# Side-chain replacements in a minibinder against a bacterial deaminase-reductase domain protein

The target is a bacterial protein containing a bifunctional deaminase-reductase C-terminal domain.

Target sequence: MGKVLVYIASSLDGFIARRDDDISWLDKFSGDSVDYGYTEFMKNVGNAIMGARTYEQSLLHPERLLTSVKNYIITRRVLKTIPGIDTVFWHDSLSDLVATIKKESDLDIFIVGGGQIISRFIDEGLVDEVRQFIVPVILHDGIPLYSQLTREISLDLIDTVKYQTGIVELRYSLNNEQHQ

The starting design is a 94-residue minibinder: SSKIYRLEIYYIDENGREREVIVEAEVNENKLRIIKKTPGVRIPERTLRYLVLFALIYYDPRNEEENQRKFRRFFKRLFGDRYRNGRARWRRIR

The predicted pose of the binder on its target:
Amino acid sequence: MGKVLVYIASSLDGFIARRDDDISWLDKFSGDSVDYGYTEFMKNVGNAIMGARTYEQSLLHPERLLTSVKNYIITRRVLKTIPGIDTVFWHDSLSDLVATIKKESDLDIFIVGGGQIISRFIDEGLVDEVRQFIVPVILHDGIPLYSQLTREISLDLIDTVKYQTGIVELRYSLNNEQHQ
Amino acid sequence: SSKIYRLEIYYIDENGREREVIVEAEVNENKLRIIKKTPGVRIPERTLRYLVLFALIYYDPRNEEENQRKFRRFFKRLFGDRYRNGRARWRRIR
């Protein structure tokens, strides 16, 4: 049975983008020689889930579109779709979405973003693992990765990787049992 | 139903050599699949799919100057300084 996975970069102080959705602060850590395991990660992913804001950014920046998976966009709006991109709009419960996907696929489910969608999935106990790449920058302000959580969630460390670029990858499993 | 497109990509590689990469892609509402590509292509297939998607989204057959300007900017975004002078020709072939 596939896992529900977060794979995301953040600043040291916990932001995933500037307030205007700008992510150019990541550009100098990109390169052909280091893909941070993304290619291997995506091989096992059959379905991706994202919020409308993240999807709209992908429409403006086509290199962010996920071409090899079925994409679920959490929204009540009807947004533009692109030929060649398998896209479904979803507005029911998130647990029903995960259950629906798991009936059809044994592959991993990638929670793409943004921070609000990731946080909702985490808060509802639907995320199995977080792979967070800590970028060596303090942004001091921006769009937070974790927001509006209603409970404390325990983590178990699976792995960590130090990259020559100064990025540190942290891989945690989430304990989704209720904690008082 | 499926449509078939041809993308011809011209660029200068990291050794200063001119390269031509020809890609044919089958596209329907839900899927984009590379069905033919120049042998020995060093550009990853994932990246070729993004170049095809860019053409699908932005190509306007009535404005080739703008098509080339947009493609060059996107190509630069994908490859940085590694590859230069990206140019393309795009057409539907089926």
């Amino acid at each position: 049975m596939g896992k529900v996975l977060v794979y995301i970069a953040s600043s040291l102080d916990g932001f995933i983008a500037r307030r205007d959705d700008d992510i150019s602060w990541l550009d100098k850590f990109s390169g052909d020689s280091v893909d941070y395991g993304y290619t291997e990660f995506m091989k096992n992913v059959g379905n991706a889930i994202m919020g409308a804001r993240t999807y709209e950014q992908s429409l403006l920046h086509p290199e962010r579109l996920l071409t090899s998976v079925k994409n679920y966009i959490i929204t009540r709006r009807v947004l533009k779709t692109i030929p060649g991109i398998d896209t479904v709009f979803w507005h029911d419960s998130l647990s029903d979405l995960v259950a629906t996907i798991k009936k059809e696929s044994d592959l991993d489910i990638f929670i793409v973003g943004g921070g609000q969608i990731i946080s909702r999935f985490i808060d509802e106990g639907l995320v199995d693992e977080v792979r967070q790449f800590i970028v060596p920058v303090i942004l001091h302000d921006g769009i937070p990765l974790y927001s509006q959580l209603t409970r404390e969630i325990s983590l178990d460390l699976i792995d960590t990787v130090k990259y020559q670029t100064g990025i540190v990858e942290l891989r945690y499993s989430l304990n989704n049992e209720q904690h008082q | 139903s499926s449509k078939i497109y041809r993308l011809e990509i011209y660029y200068i590689d990291e050794n200063g050599r001119e390269r031509e990469v020809i890609v044919e892609a089958e596209v329907n509402e839900n899927k984009l699949r590379i069905i033919k590509k120049t042998p020995g292509v060093r550009i990853p297939e994932r990246t070729l799919r993004y170049l095809v998607l860019f053409a699908l989204i932005y190509y306007d057959p009535r404005n080739e100057e703008e098509n080339q300007r947009k493609f060059r900017r996107f190509f630069k975004r994908l490859f940085g300084d590694r590859y230069r002078n990206g140019r393309a020709r795009w057409r539907r072939i089926r």

The site takes in a helical patch around target P62 and E63, loop residues L65 and T67, and a loop running from I82 to D86. The binder meets it with two helices, a strand and the adjoining loop. All structures and outcomes here are computed predictions, untested by experiment. Each trial modifies the current lead, which at first is the starting design.

## Trial 1: F74->Y

Following F74->Y, the binder is predicted to bind about as tightly as the current lead, so F74 stays. This residue, in the binder's second helix, rests against target P62 and E63. Tyrosine keeps the P62 contact and hydrogen-bonds to E63, while binder R77 picks up target H61. Losses may offset those gains: binder Y50 gives up its hydrogen bond to target L65, and binder Y58 leaves P62.

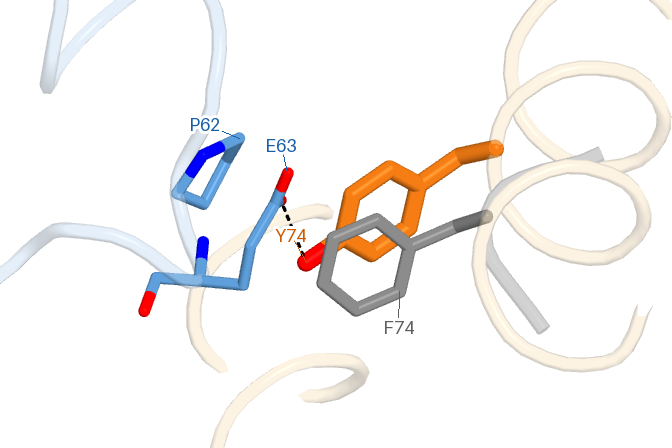
F74->Y beside target P62 and E63, with the old side chain gray, the new one orange and target residues blue. The close-ups each come from a single predicted structure, whose polar contacts are dashed; the text goes by what most predictions agree on, which may be fewer bonds.

## Trial 2: I57->F + F74->I

With I57->F + F74->I, predicted binding suffers badly, and both are dropped. Binder I57, in the first helix, normally lies against target P62 and I82, while F74 covers P62 and E63. The variant cannot be placed reliably on the target. Reshaping two side chains around P62 may spoil the fit, but their effects cannot be separated.

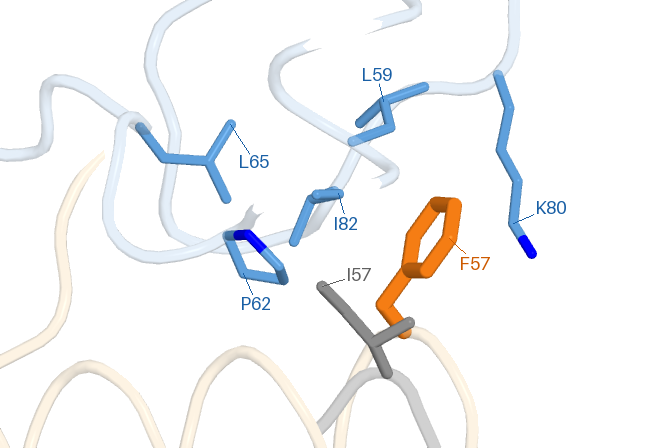
I57->F with target L59, P62, L65, K80 and I82.

## Trial 3: V27->L

In silico, V27->L should lower affinity sharply, so valine stays. V27 sits on the binder's second strand and touches target P83. No dependable binding geometry emerges with leucine. Both are hydrophobic, so the likely problem is leucine's extra length or weaker preference for strands.

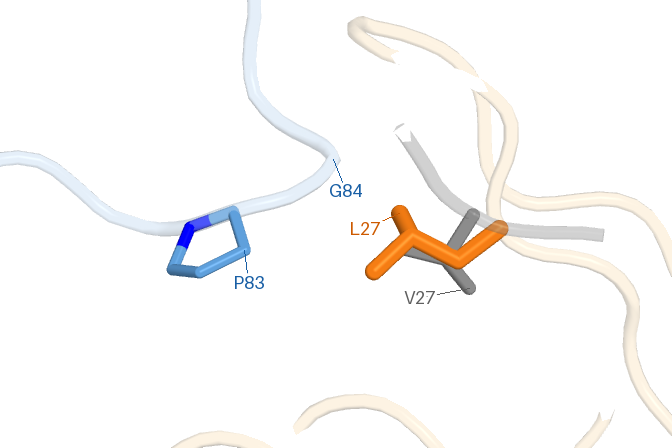
V27->L with target P83 and G84.

## Trial 4: E29->D + L56->P

Under E29->D + L56->P, modelled binding is far worse, and the pair is rejected. Binder loop residue E29 makes a backbone hydrogen bond with target G84, whereas L56, in the first helix, only grazes target P83. The variant's placement is too uncertain to read contacts from. Proline lacks the amide hydrogen a helix relies on, making it a suspect, though this trial does not isolate it.

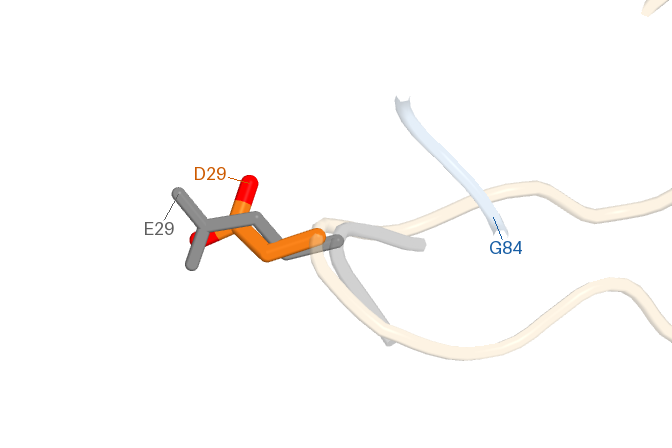
E29->D with target G84.

## Trial 5: N28->T + R73->E

Following N28->T + R73->E, the binder is expected to bind more tightly, and it becomes the current lead. In the binder's loop, threonine keeps asparagine's backbone hydrogen bond with target G84. Position 73, in the second helix, has no consistent target contact before or after. These contacts do not explain the gain, and neither replacement can take sole credit.

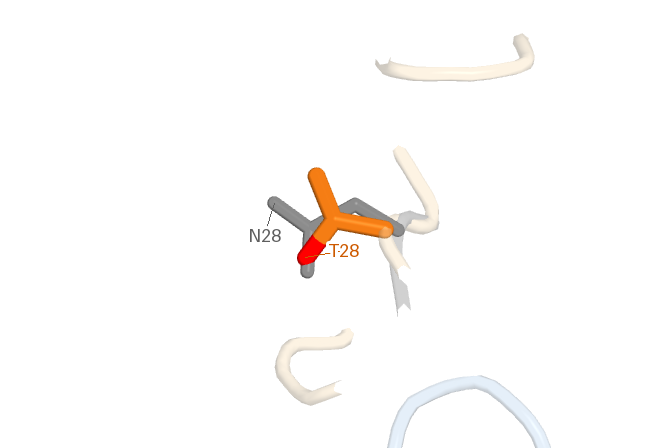
N28->T, with no target residue near enough to draw.

## Trial 6: T28->K

With T28->K, computed binding suffers heavily, so T28 stays. Binder positions 28 and 29 both lose their backbone hydrogen bonds with target G84. New ones form from binder N30 to target I85 and from binder I57 to target K80, without making up the loss. The long, charged lysine may shift how the two loops align.

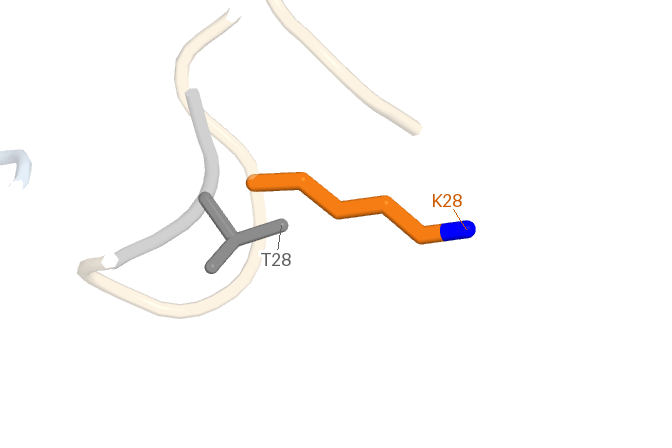
T28->K, with no target residue within drawing range.

## Trial 7: L32->N

In silico, L32->N should lower affinity, and it is not kept. L32, on the binder's third strand, both nestles against target G84 and hydrogen-bonds to it through the backbone. Asparagine hardly reaches G84, and binder R49 loses a hydrogen bond to target T67. Leucine's nonpolar bulk probably helps hold the backbone in position.

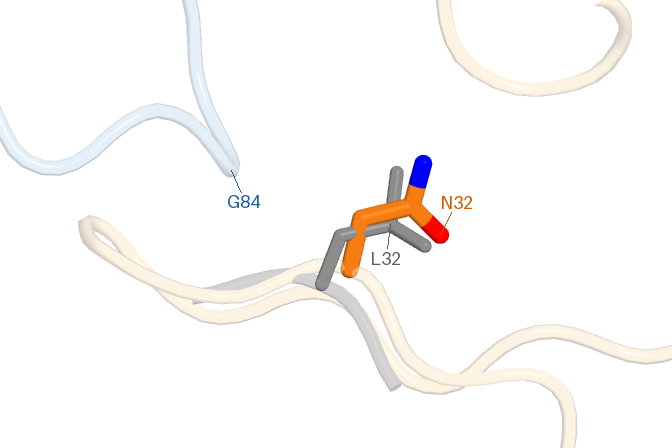
L32->N with target G84.

## Trial 8: F74->N

Under F74->N, predicted binding is far worse, so phenylalanine remains. The ring's contacts with target P62 and E63 disappear, and asparagine makes no lasting ones. Hydrogen bonds from binder R49 to target T67, and from binder Y50 to the target backbone, also go. Since tyrosine is tolerated, this position appears to need a large ring, a natural partner for proline.

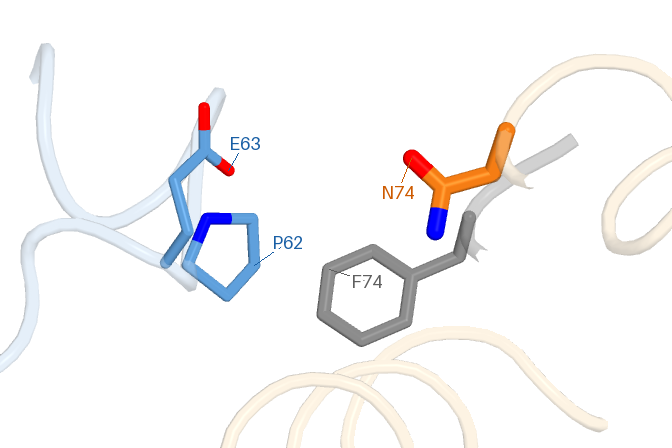
F74->N with target P62 and E63.

## Trial 9: Y50->A

Following Y50->A, the binder is predicted to hold the target more tightly and becomes the current lead. Y50, in the first helix, lies against target E63 and hydrogen-bonds to the backbones of E63 and L65. Alanine keeps only the packing, while binder R49 settles against target T67. Perhaps the smaller, helix-friendly residue lets the helix seat better, outweighing the lost bonds.

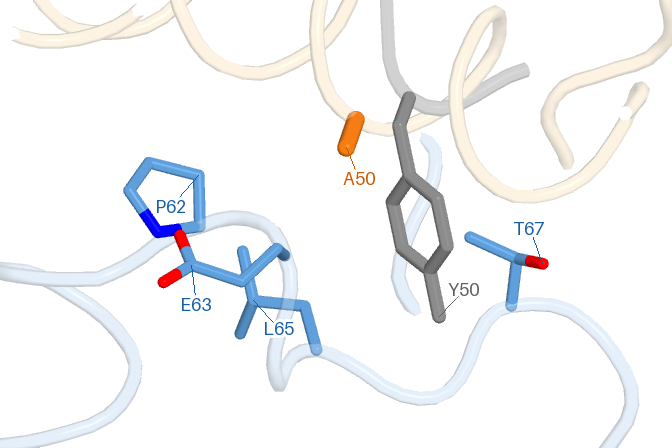
Y50->A with target P62, E63, L65 and T67.

## Trial 10: E29->D

With E29->D alone, modelled binding is essentially unaffected, and E29 stays. The hydrogen bond with target G84 uses the backbone and survives the shorter side chain. This points toward L56->P as the trouble in trial 4, although the current lead has changed since then.

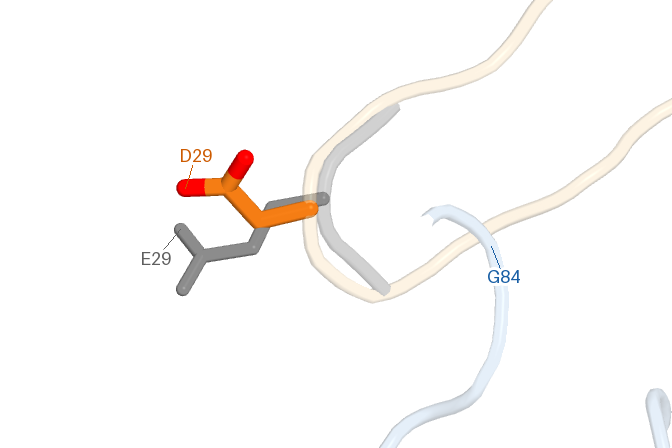
E29->D beside target G84.

## Trial 11: P44->S

In silico, P44->S should not appreciably alter affinity, so P44 stays. Neither residue at this binder loop position engages the target consistently, which may explain the tolerance. Binder F54 gains a contact with target P62, to no evident benefit.

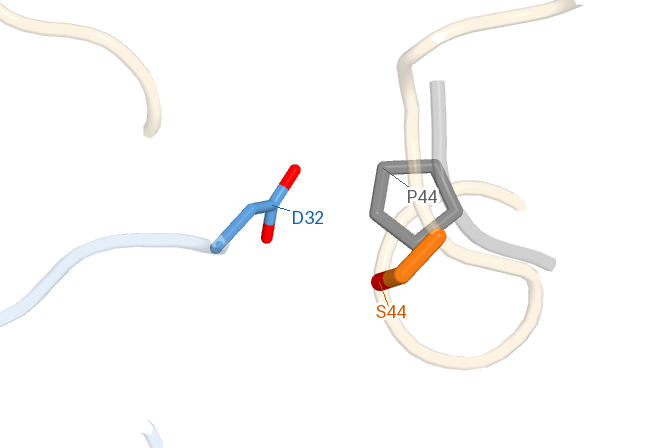
P44->S with target D32.

## Trial 12: K31->N

Under K31->N, computed binding is about the same, and K31 is retained. This binder loop residue only brushes target G84 and I85, and asparagine also brushes T67. Binder N30 and L32 lose their backbone hydrogen bonds to target D86 and G84, respectively, while binder F54 gains target P62. Those two bonds seem dispensable or compensated here.

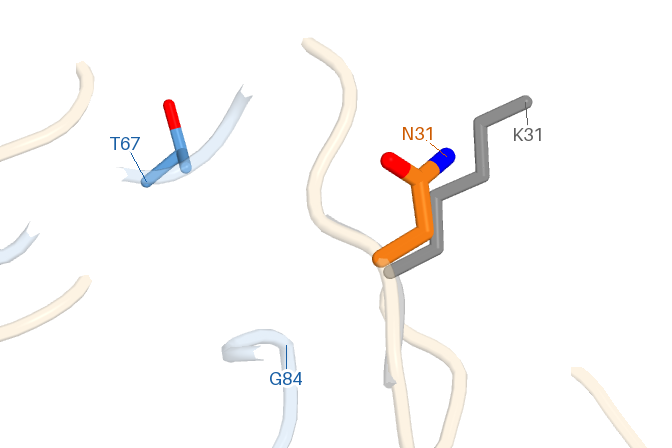
K31->N with target T67 and G84.

## Trial 13: N30->R

Following N30->R, the binder is expected to bind about as tightly as the current lead, which stands. Arginine preserves this loop position's packing and backbone hydrogen bond with target D86 and adds a salt bridge to it. Surface charge pairs often bring little because water competes for both partners, which may apply here.

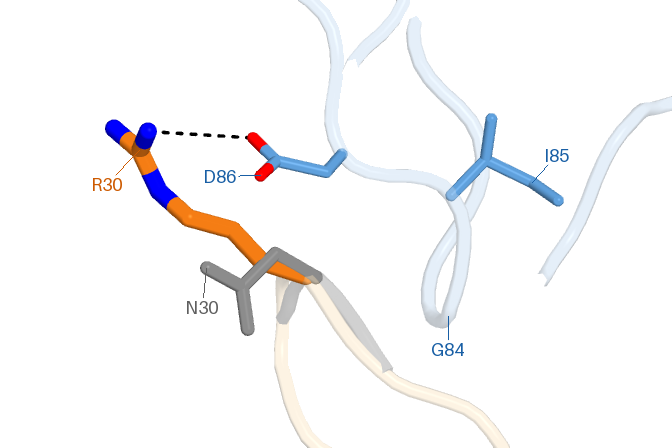
N30->R with target G84, I85 and D86.

## Trial 14: R46->H

As for R46->H, predicted binding is largely unaffected, and R46 stays. Arginine, in the binder's first helix, leans on target Y38, whereas histidine finds no regular partner. The Y38 contact therefore seems to contribute little.

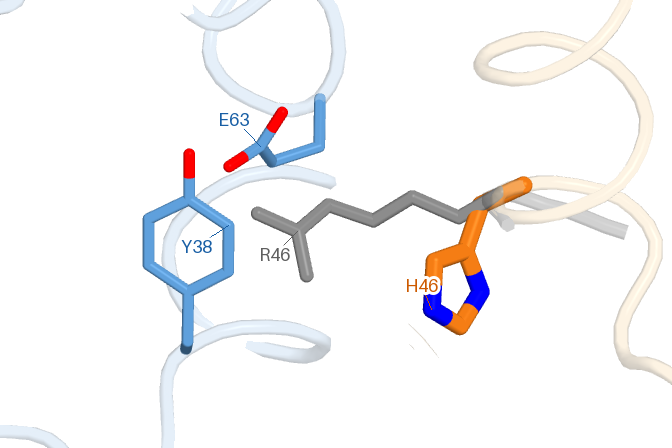
R46->H with target Y38 and E63.

## Trial 15: T28->S

In silico, T28->S should leave affinity about where it is, so T28 remains. Serine keeps the backbone hydrogen bond with target G84, and binder F54 picks up target P62. Threonine's methyl group looks unnecessary. Given the lysine result, a small, neutral polar residue seems to suit this position.

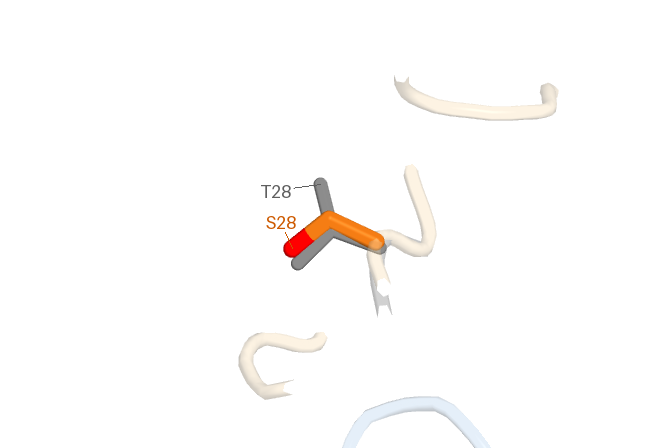
T28->S, with no target residue close enough to show.

## Trial 16: R77->H

Under R77->H, modelled binding is much the same, and R77 is kept. From the binder's second helix, arginine forms a salt bridge with target E63 and both touches and hydrogen-bonds to target H61. Histidine trades these for a hydrogen bond to E63, suggesting that a polar contact is enough.

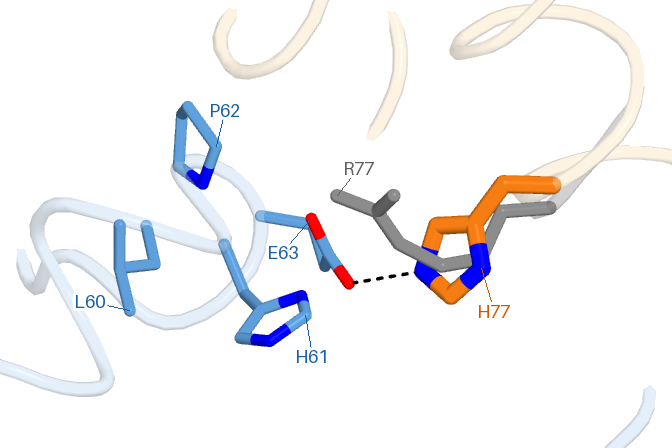
R77->H with target L60, H61, P62 and E63.

## Trial 17: R49->Y + I57->D

Following R49->Y + I57->D, the binder is predicted to bind far less tightly, and both first-helix replacements are discarded. Tyrosine keeps arginine's contact with target T67. Aspartate still touches target I82 and gains a salt bridge to K80, but loses P62, and binder N30 loses its backbone bond to target D86. A charge in this nonpolar patch is the likelier cause, though neither replacement is tested alone.

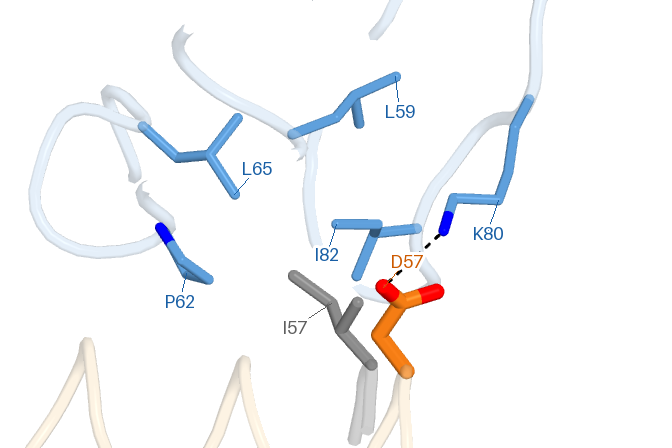
I57->D with target L59, P62, L65, K80 and I82.

## Trial 18: R49->K

With R49->K, computed binding improves, making this the current lead. Lysine lies against target T67 as arginine does and keeps the positive charge. Its slimmer tip might fit more easily, but the contacts do not explain the gain.

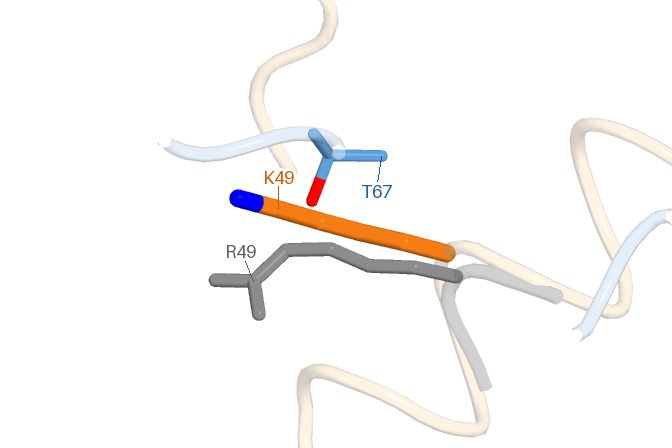
R49->K with target T67.

## The best design

The best design carries N28->T + R49->K + Y50->A + R73->E. It is predicted to bind far better than the starting design, and its interface is modelled with confidence.

Final sequence: SSKIYRLEIYYIDENGREREVIVEAEVTENKLRIIKKTPGVRIPERTLKALVLFALIYYDPRNEEENQRKFREFFKRLFGDRYRNGRARWRRIR

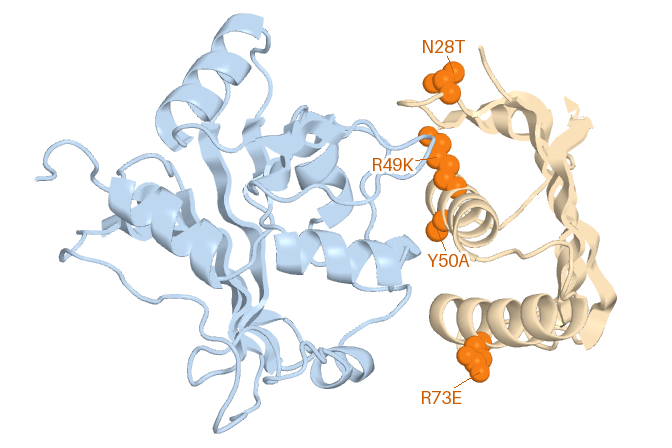
The final complex, with the target pale blue, the binder pale orange and side chains that differ from the start as orange spheres.

## What this target wants from a binder

Along the target's P83 to D86 loop, the predictions favor backbone pairing, especially between target G84 and binder positions 28 and 29. On the binder, they support valine at 27, threonine or serine at 28 and leucine at 32. Positions 29 to 31 each tolerate the substitute tried.

Around target P62, L65, I82 and I85, they favor nonpolar cover from the binder's helices, with isoleucine at 57 and phenylalanine or tyrosine at 74. Binder L53 and Y58 also contact this patch, and binder L78 meets target E63, but none of the three is varied. Alanine is preferred over tyrosine at binder position 50, facing target E63, and lysine over arginine at 49, facing target T67. Binder positions 46 and 77 accept arginine or histidine.

The predictions argue against leucine at 27, lysine at 28 and asparagine at 32 or 74. Proline at 56, phenylalanine or aspartate at 57, and isoleucine at 74 also look risky, though each appears only in a paired replacement. Extra polar contacts at 30 and 74 bring no predicted gain, so shape and backbone alignment look like the better priorities.